# Side-chain replacements in a minibinder against a ComGF family protein

The target was a ComGF family competence protein from Bacillus.

Target sequence: MVYMFIAGTAVSMFHLFLSPAVNEDDIRPEEWTITAEQMLKECKEAEDIKVKNNGRVLELKNSLGDAVRYEPYRTLIRKRVNSKGHMPMLQHVKRVKFRLEDHHVIFDVIGLNGKKYRAAFPIYHSG

Starting binder sequence: SKELIKIIHIIEHIILSKLTKTLEKIYKEIYKIDEENEQELYIKNQEYFHAKKKYITFRTFFKQLKILLNN

Structure prediction before any mutation:
């Protein structure tokens, strides 16, 4: 069993090394999880959470007082801080929708391949 | 075996640390790019997500390997 894993690791690393730079039109579940965890952490620490632009934009104020904005950019979701910068958060996004429901931010994404992803982020002390 | 697990942790640390440093380097490069320079942003986005794909692949593999070795 361990030797099969070691061989599988070598094959996977070799395959990944030889893979072209062209990305698939799919959001990997692990990629989704990482993005959702990052946004969850920011929402937990945030003040003044707002949804704008008919659900396309999430704005919040972080613990340092910076204005943070998650927004679509081409087929990406990007993060901007104080109306500046370009931090790519998630690729292969066809559509994004944020909603405020009770004490949660609902984050919905449709990937370029039509697959749907959803996360819910609890919010504290937000009016 | 305990020795195999220790070797795997060392390899994991080396690989993921290098990939994390690569991601940090690309992120810093993106921060310097003028937002209106869409061509350079596109190129750097591709580099970033390619590096992120490598990181995710290795992270997932080592997570699964450690689960197997604990059984």
């Amino acid at each position: 069993m361990v030797y099969m894993f070691i061989a599988g690791t070598a094959v996977s690393m070799f395959h990944l090394f030889l893979s072209p730079a062209v990305n698939e039109d799919d959001i990997r579940p692990e990629e989704w999880t990482i993005t959702a965890e990052q946004m969850l952490k920011e929402c937990k620490e945030a003040e003044d959470i707002k949804v704008k632009n008919n659900g396309r934009v999430l704005e919040l104020k972080n613990s340092l007082g910076d204005a943070v904005r998650y927004e679509p950019y081409r087929t990406l979701i990007r993060k901007r801080v104080n109306s500046k910068g370009h931090m790519p958060m998630l690729q292969h996004v066809k559509r994004v929708k944020f909603r405020l429901e009770d004490h949660h931010v609902i984050f919905d994404v449709i990937g370029l391949n039509g697959k749907k992803y959803r996360a819910a982020f609890p919010i504290y002390h937000s009016g | 075996s305990k020795e195999l697990i220790k070797i795997i942790h060392i390899i994991e640390h080396i690989i993921l640390s290098k990939l994390t440093k690569t991601l940090e380097k690309i992120y810093k490069e993106i921060y310097k790019i003028d937002e209106e320079n869409e061509q350079e942003l596109y190129i750097k986005n591709q580099e970033y997500f390619h590096a992120k794909k490598k990181y995710i692949t290795f992270r997932t593999f080592f997570k699964q390997l450690k689960i197997l070795l604990n059984n």

Nothing was measured at the bench; all structures and outcomes here were computed predictions.

## Variant 1: I30K

With I30K in place, the binder was predicted to bind worse than the starting design, which remained the incumbent. The replacement put a charged side chain at a hydrophobic position in helix 1. Neither design was placed reliably on the target, so no contact explained the decline.

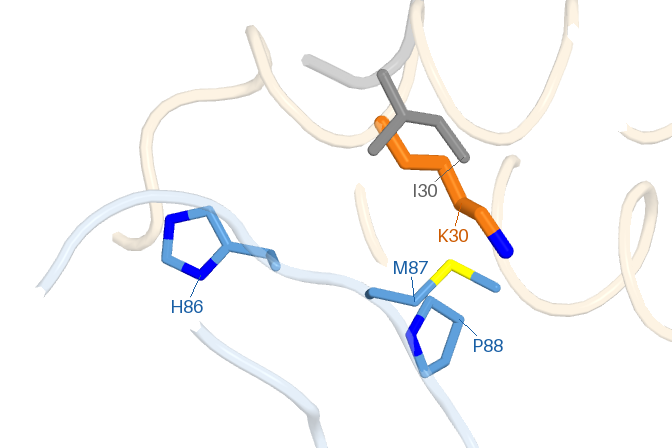
I30K near target His86, Met87 and Pro88, with the old side chain in gray, the new one in orange and target residues in blue. The close-ups each come from a single predicted structure, whose polar contacts are dashed; some don't hold up in repeat predictions, and the text doesn't count them.

## Variant 2: E35D

In the E35D variant, the modelled interaction was roughly preserved, and the incumbent stayed. The shorter Asp35, in the binder's loop, formed a salt bridge with target Arg80. The starting pose was too uncertain to show whether Glu35 had done likewise.

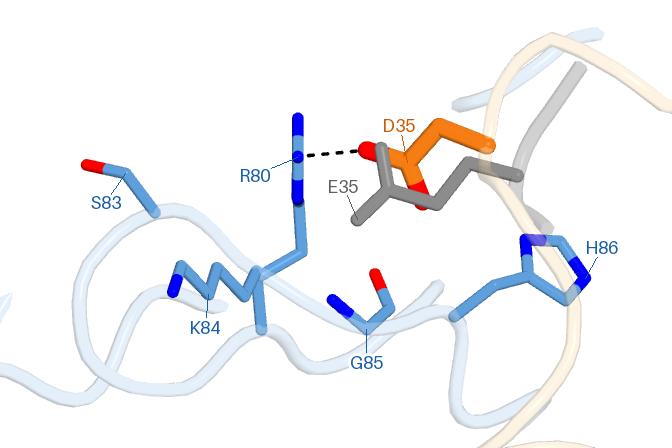
E35D beside target Arg80, Lys84, Gly85 and His86.

## Variant 3: I30H

When it came to I30H, predicted binding got worse, and the replacement was dropped. No dependable pose emerged. Histidine and lysine are both more polar than isoleucine, which hinted that binder position 30 preferred a hydrophobic side chain.

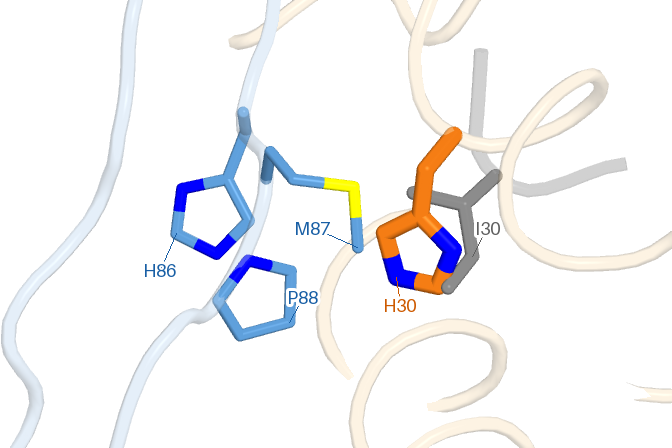
I30H with target His86, Met87 and Pro88.

## Variant 4: F49I

The computed consequence of F49I was weakened binding, so the incumbent stood. An aromatic ring in binder helix 2 became a smaller, branched side chain, but with both poses uncertain, the loss could not be traced to a contact.

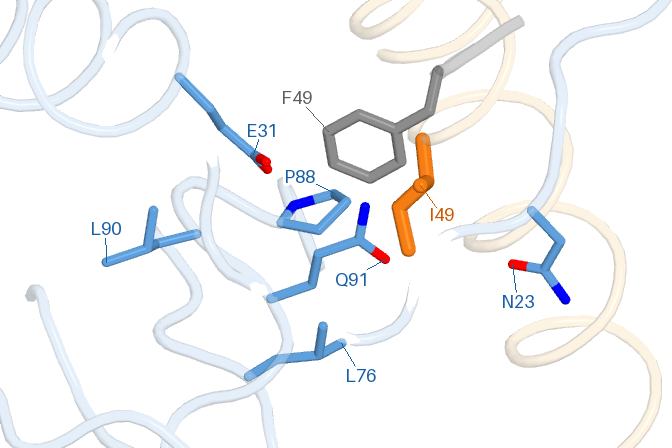
F49I among target Leu76, Pro88, Leu90 and Gln91.

## Variant 5: F61Y

F61Y seemed to leave predicted affinity about intact and was not carried forward. It added a hydroxyl to the ring of binder Phe61 in helix 2, and the binder's placement remained unresolved.

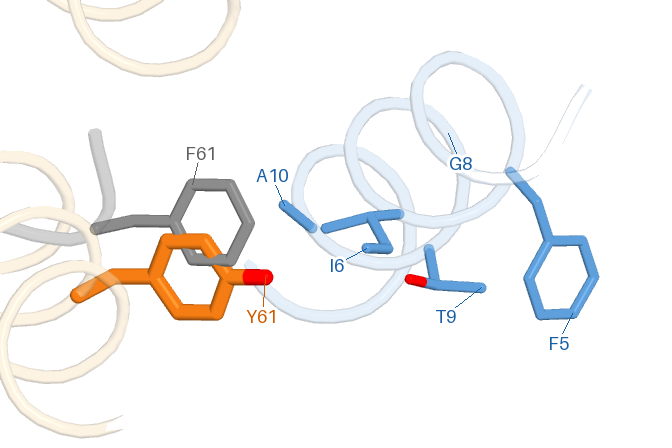
F61Y near target Phe5, Ile6 and Thr9.

## Variant 6: I56A

With I56A in place, the binder was predicted to bind better and became the incumbent. It now took up a defined pose, with Ala56 in helix 2 resting against target Glu30. Alanine is small and favors helices, so it may have let the binder sit closer to the target, steadied helix 2, or both.

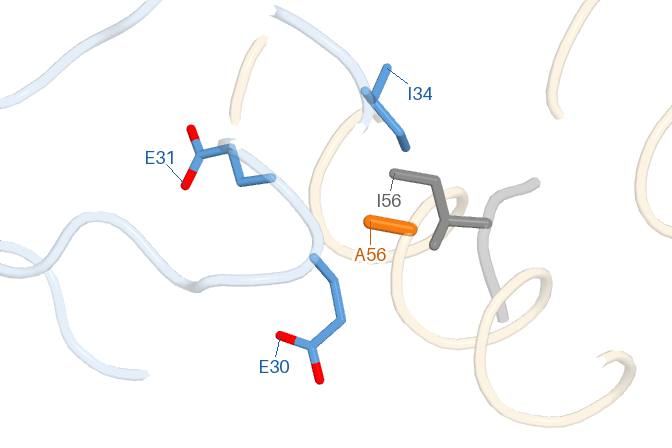
I56A facing target Glu30, Glu31 and Ile34.

## Variant 7: K18Y/F49L

In the K18Y/F49L variant, the modelled interaction was weakened, and neither replacement was kept. Binder Lys18 in helix 1 had made no consistent contact, whereas Phe49 had nestled among target Leu76, Pro88, Met89, Leu90 and Gln91. The new pose was uncertain. Leucine may have filled this largely hydrophobic patch less well than a ring, although Tyr18 could also have contributed.

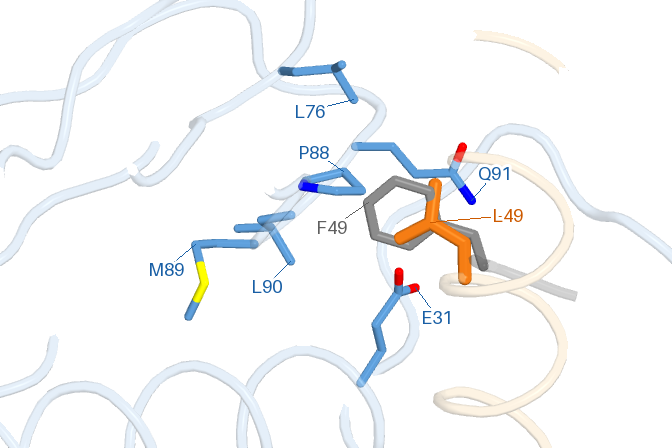
F49L among target Leu76, Pro88, Met89, Leu90 and Gln91.

## Variant 8: F62I

As for F62I, predicted binding stayed about where it was, and the incumbent was retained. Binder Phe62 in helix 2 had lain against target Met13, while Ile62 found no steady partner and the pose shifted. Binder His50 left target Ala21, Phe58 left Met13, and Lys54 lost its hydrogen bond to the Phe17 backbone. In exchange, binder Ile7, Lys54 and Thr57 met target Tyr3, Leu18 and Phe17, respectively, which may have offset the losses.

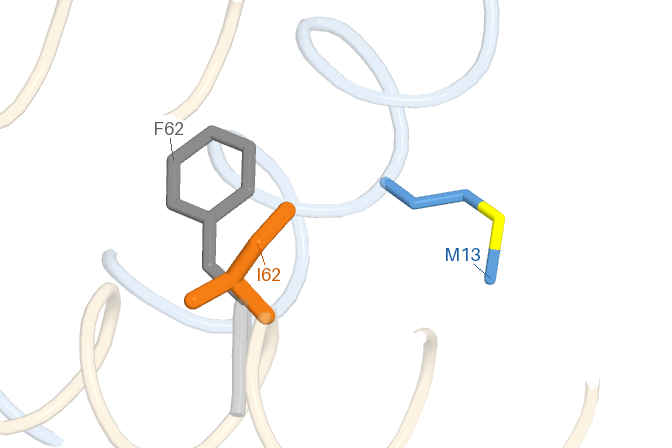
F62I beside target Met13.

## Variant 9: H50R/A56V

The computed consequence of H50R/A56V was weakened binding, and the pair was discarded. In helix 2, binder His50 had touched target Ala21 and Ala56 had touched Glu30; the variant had no reliable placement. Valine restored branched bulk like that of the original isoleucine, consistent with limited room at position 56, but its effect could not be separated from that of Arg50.

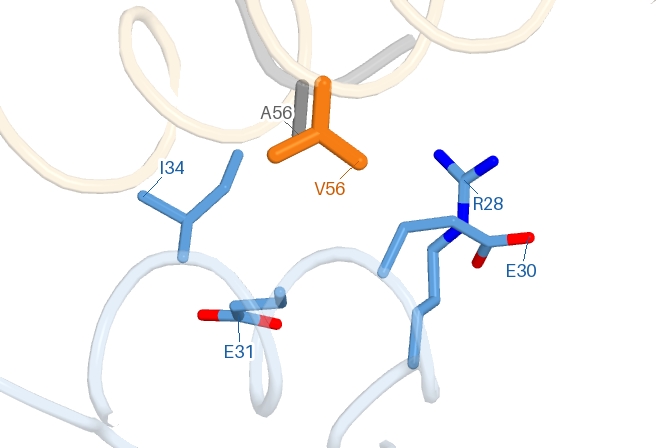
A56V near target Arg28, Glu30, Glu31 and Ile34.

## Variant 10: Y27F/K52A

Y27F/K52A seemed to diminish predicted affinity greatly and was rejected. Binder Tyr27 in helix 1 had leaned on target Met87. Binder Lys52 in helix 2 had lain along target Ile34 and hydrogen-bonded to Thr35 and the Met89 backbone. Alanine offers neither that reach nor an amino group, a plausible reason why the pose became uncertain, though removing the tyrosine hydroxyl may have mattered too.

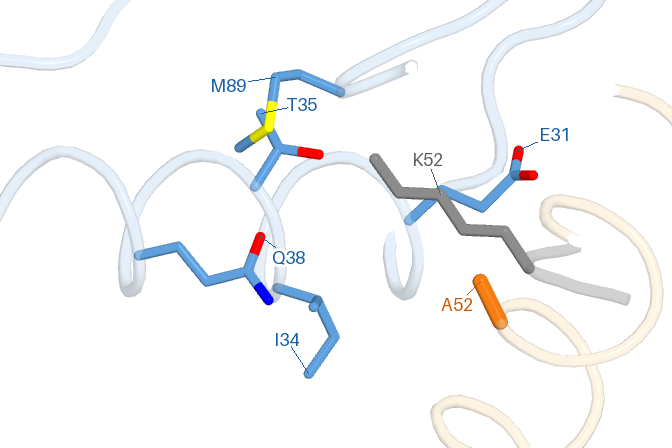
K52A with target Ile34, Thr35 and Met89.

## Variant 11: I30R

With I30R in place, the binder was predicted to bind far worse, and the incumbent held. Binder Ile30 had sat against target His86 and Pro88, while the arginine variant lacked a trustworthy pose. Lysine, histidine and arginine had now all fared poorly here, suggesting that these target rings were better matched by a compact nonpolar side chain.

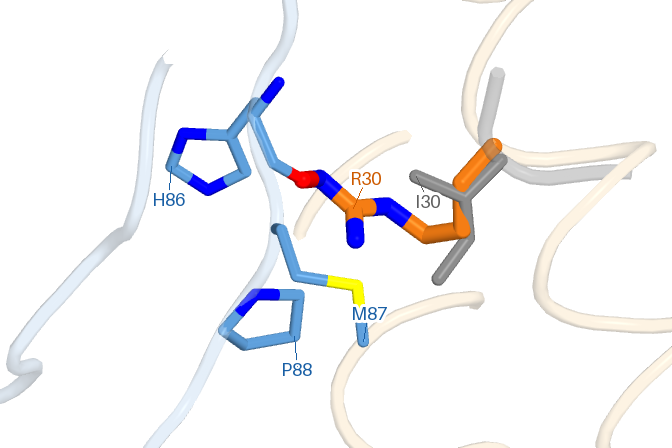
I30R beside target His86, Met87 and Pro88.

## Variant 12: Y48E/F61Y

In the Y48E/F61Y variant, the modelled interaction was greatly weakened, and both replacements were dropped. Binder Tyr48 in helix 2 had covered target Met87 and Pro88, and binder Phe61 had contacted Ser12, Met13 and Leu16. No clear pose remained. Putting a charge against methionine and proline was the likelier cause, since F61Y alone had been about neutral, but that earlier comparison involved uncertain poses.

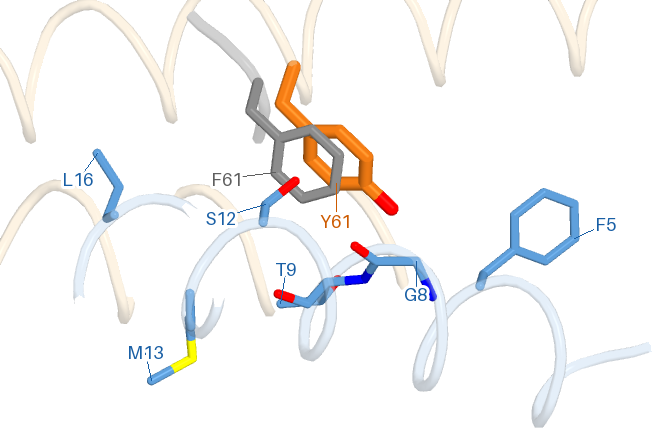
F61Y near target Ser12, Met13 and Leu16.

## Variant 13: F49I

When F49I was made alongside the retained Ala56, predicted binding got far worse, and it was not kept. The packing of binder Phe49 against target Leu76 and the stretch from Pro88 to Gln91 gave way to an unresolved pose. This single replacement isolated position 49 and suggested that the patch needed the broad face of a ring, with hydrophobicity alone being insufficient.

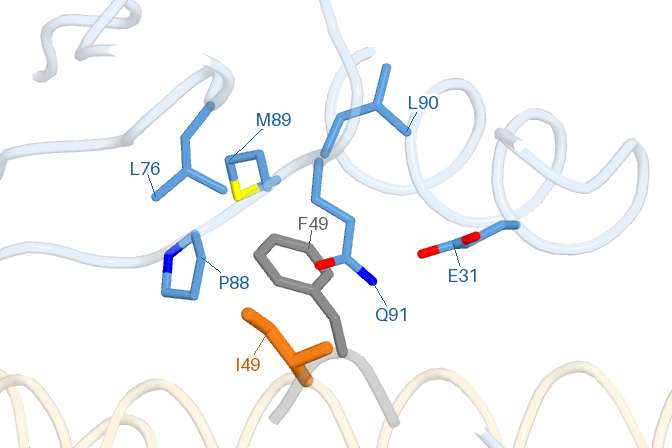
F49I with target Leu76, Pro88, Met89, Leu90 and Gln91.

## Variant 14: L4M

The computed consequence of L4M was roughly preserved binding, with no change of incumbent. Binder Leu4 in helix 1 had touched target Phe5, whereas Met4 made no lasting contact. Elsewhere, binder Tyr31 reached target Gly85, and binder Lys54 lost its hydrogen bond to the Phe17 backbone. The Leu4 contact therefore appeared dispensable.

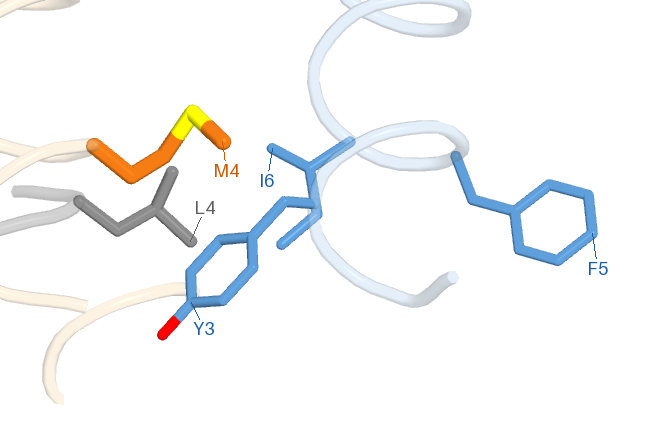
L4M near target Tyr3, Phe5 and Ile6.

## Variant 15: L41M/Y48N

L41M/Y48N seemed to diminish predicted affinity sharply and was set aside. In helix 2, binder Leu41 had rested on target His86, and Tyr48 on Met87 and Pro88; the variant could not be placed with confidence. As in variant 12, a smaller polar residue had replaced the ring at position 48. That pointed to a need for nonpolar surface there, although each case included another replacement.

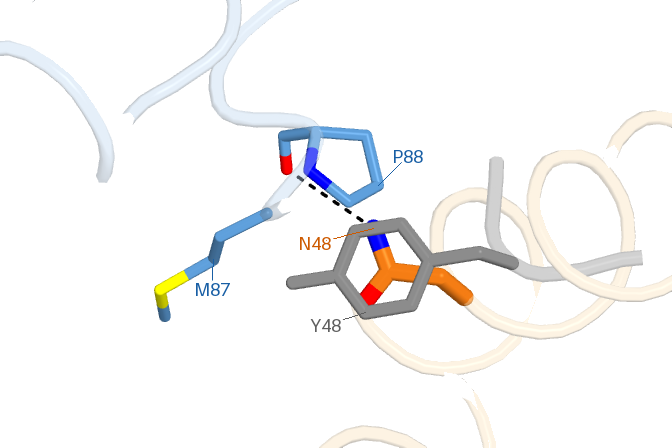
Y48N beside target Met87 and Pro88.

## Variant 16: E35V

With E35V in place, the binder was expected to bind worse, and the incumbent remained. Binder Glu35 had formed a salt bridge with target Arg80, while Val35 only grazed Tyr73 and Gly85. Binder Lys53 gained a contact with target Arg28, but this apparently did not make up for the lost charge pair.

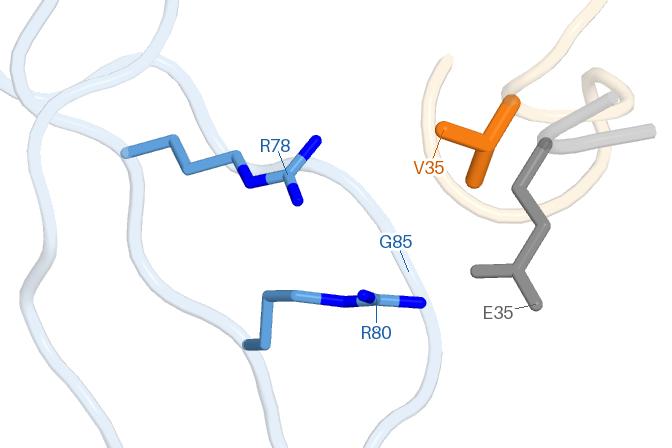
E35V with target Arg78, Arg80 and Gly85.

## Variant 17: N45D

In the N45D variant, the modelled interaction was strengthened, making I56A/N45D the incumbent. In binder helix 2, Asn45 and Asp45 each contacted target Leu76 and His86 and hydrogen-bonded to His86, so the contacts alone did not explain the gain. A carboxylate may have accepted that hydrogen bond more strongly, or suited a target region bearing Arg74 and Arg80.

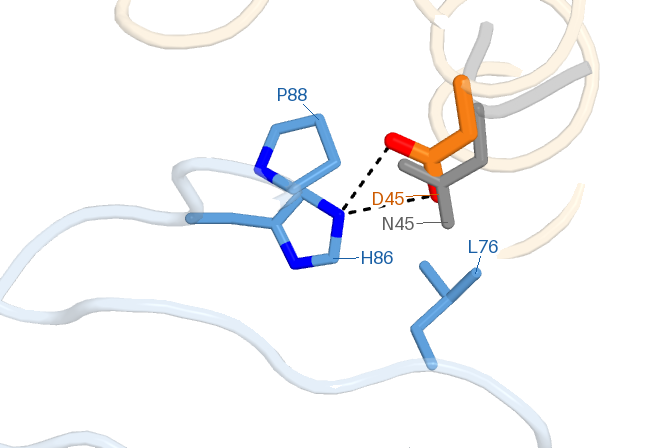
N45D among target Leu76, His86 and Pro88.

## Variant 18: Y55L

When it came to Y55L, predicted binding got better, and the replacement joined the incumbent. Binder Leu55 in helix 2 lay against target Ile34, as tyrosine had. Binder Ile11 gained contact with target Met13 and binder Glu35 with Lys84, while Asp45 traded target Leu76 for Pro88. The smaller aliphatic side chain may have fitted Ile34 more neatly and allowed these adjustments.

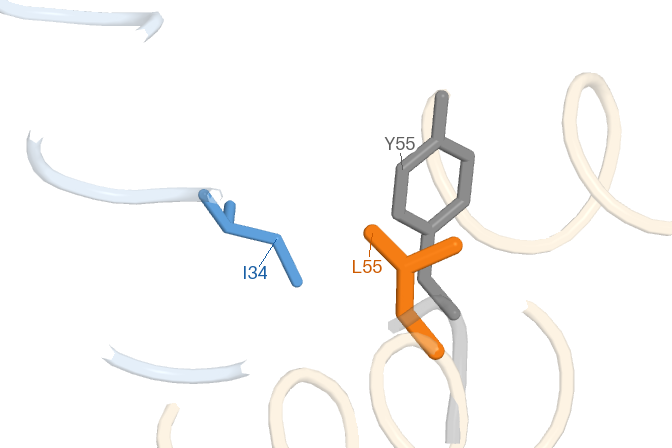
Y55L beside target Ile34.

## Variant 19: E35D/Y48F

The computed consequence of E35D/Y48F was strengthened binding, and both replacements were kept. Binder Asp35 retained the salt bridge to target Arg80, along with the packing and backbone hydrogen bond at Gly85, but no longer touched Lys84. Binder Phe48 stayed on target Pro88, while Asp45 lost its contact there.

No new contact accounted for the gain. A shorter acid may have been easier to hold in place, and a ring without a hydroxyl may have suited the proline better. E35D had been about neutral in the starting design, but that different background could not establish Y48F as the cause.

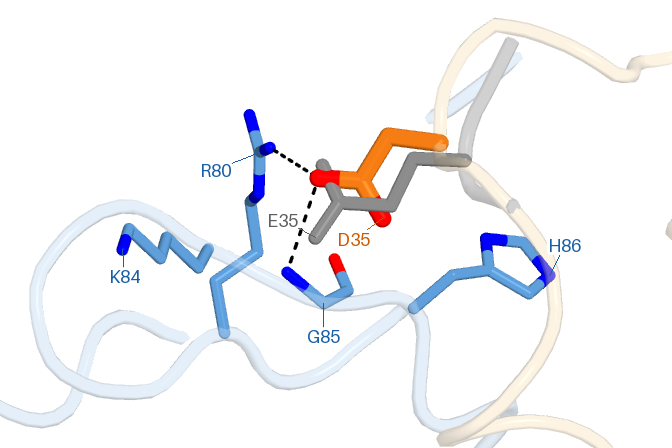
E35D near target Arg80, Lys84, Gly85 and His86.

## The resulting design: E35D/N45D/Y48F/Y55L/I56A

Variant 19 was the best design overall and was predicted to bind far better than the start, with a confidently modelled interface.

Final binder sequence: SKELIKIIHIIEHIILSKLTKTLEKIYKEIYKIDDENEQELYIKDQEFFHAKKKLATFRTFFKQLKILLNN

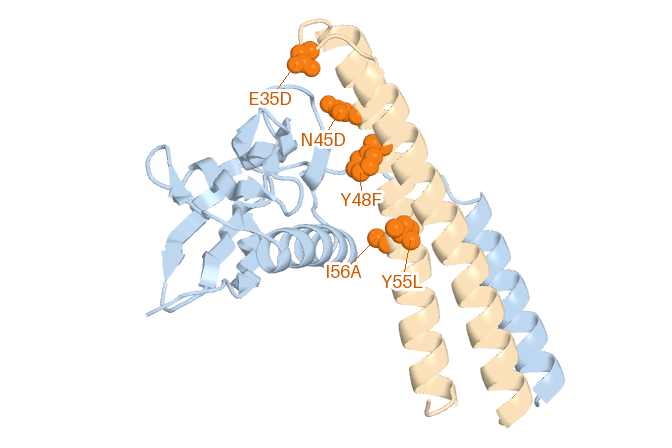
The whole final complex, with the target in pale blue, the binder in pale orange and side chains that differ from the start as orange spheres.

## What the target wanted from a binder

The predictions favored nonpolar cover for the target's stretch from His86 to Gln91. Binder Phe49 and Ile30 had the clearest support, since every single replacement at either position lowered predicted binding. Binder Tyr27, Leu41 and Phe48 completed this surface, and paired replacements suggested keeping a ring at position 48. Nearby, the predictions favored acids: binder Asp45 against target His86, and aspartate or glutamate at binder position 35 against Arg80. Binder Glu38 also paired with target Arg74.

Opposite target Glu30, Glu31 and Ile34, the predictions favored less bulk, with alanine at binder position 56 and leucine at 55. Basic binder residues surrounded them: Lys52 hydrogen-bonded to target Thr35 and the Met89 backbone, while Lys53 formed a salt bridge with Glu31, Arg59 with Glu30 and Glu37, and Lys63 with Glu30. None of these basic residues was tested alone.

Binder Ile11, Phe58, Phe61, Phe62, Leu65 and Leu69 supplied hydrophobic contacts along the target's N-terminal helix. That region appeared more tolerant, as the conservative replacements L4M and F62I changed predicted binding little.

The predictions argued against basic or polar residues at binder position 30, aliphatic substitutes for Phe49, and loss of the acid at 35. Less certainly, because the evidence came from pairs, they also disfavored small polar residues at 48, shortening Lys52, and restoring branched bulk at 56.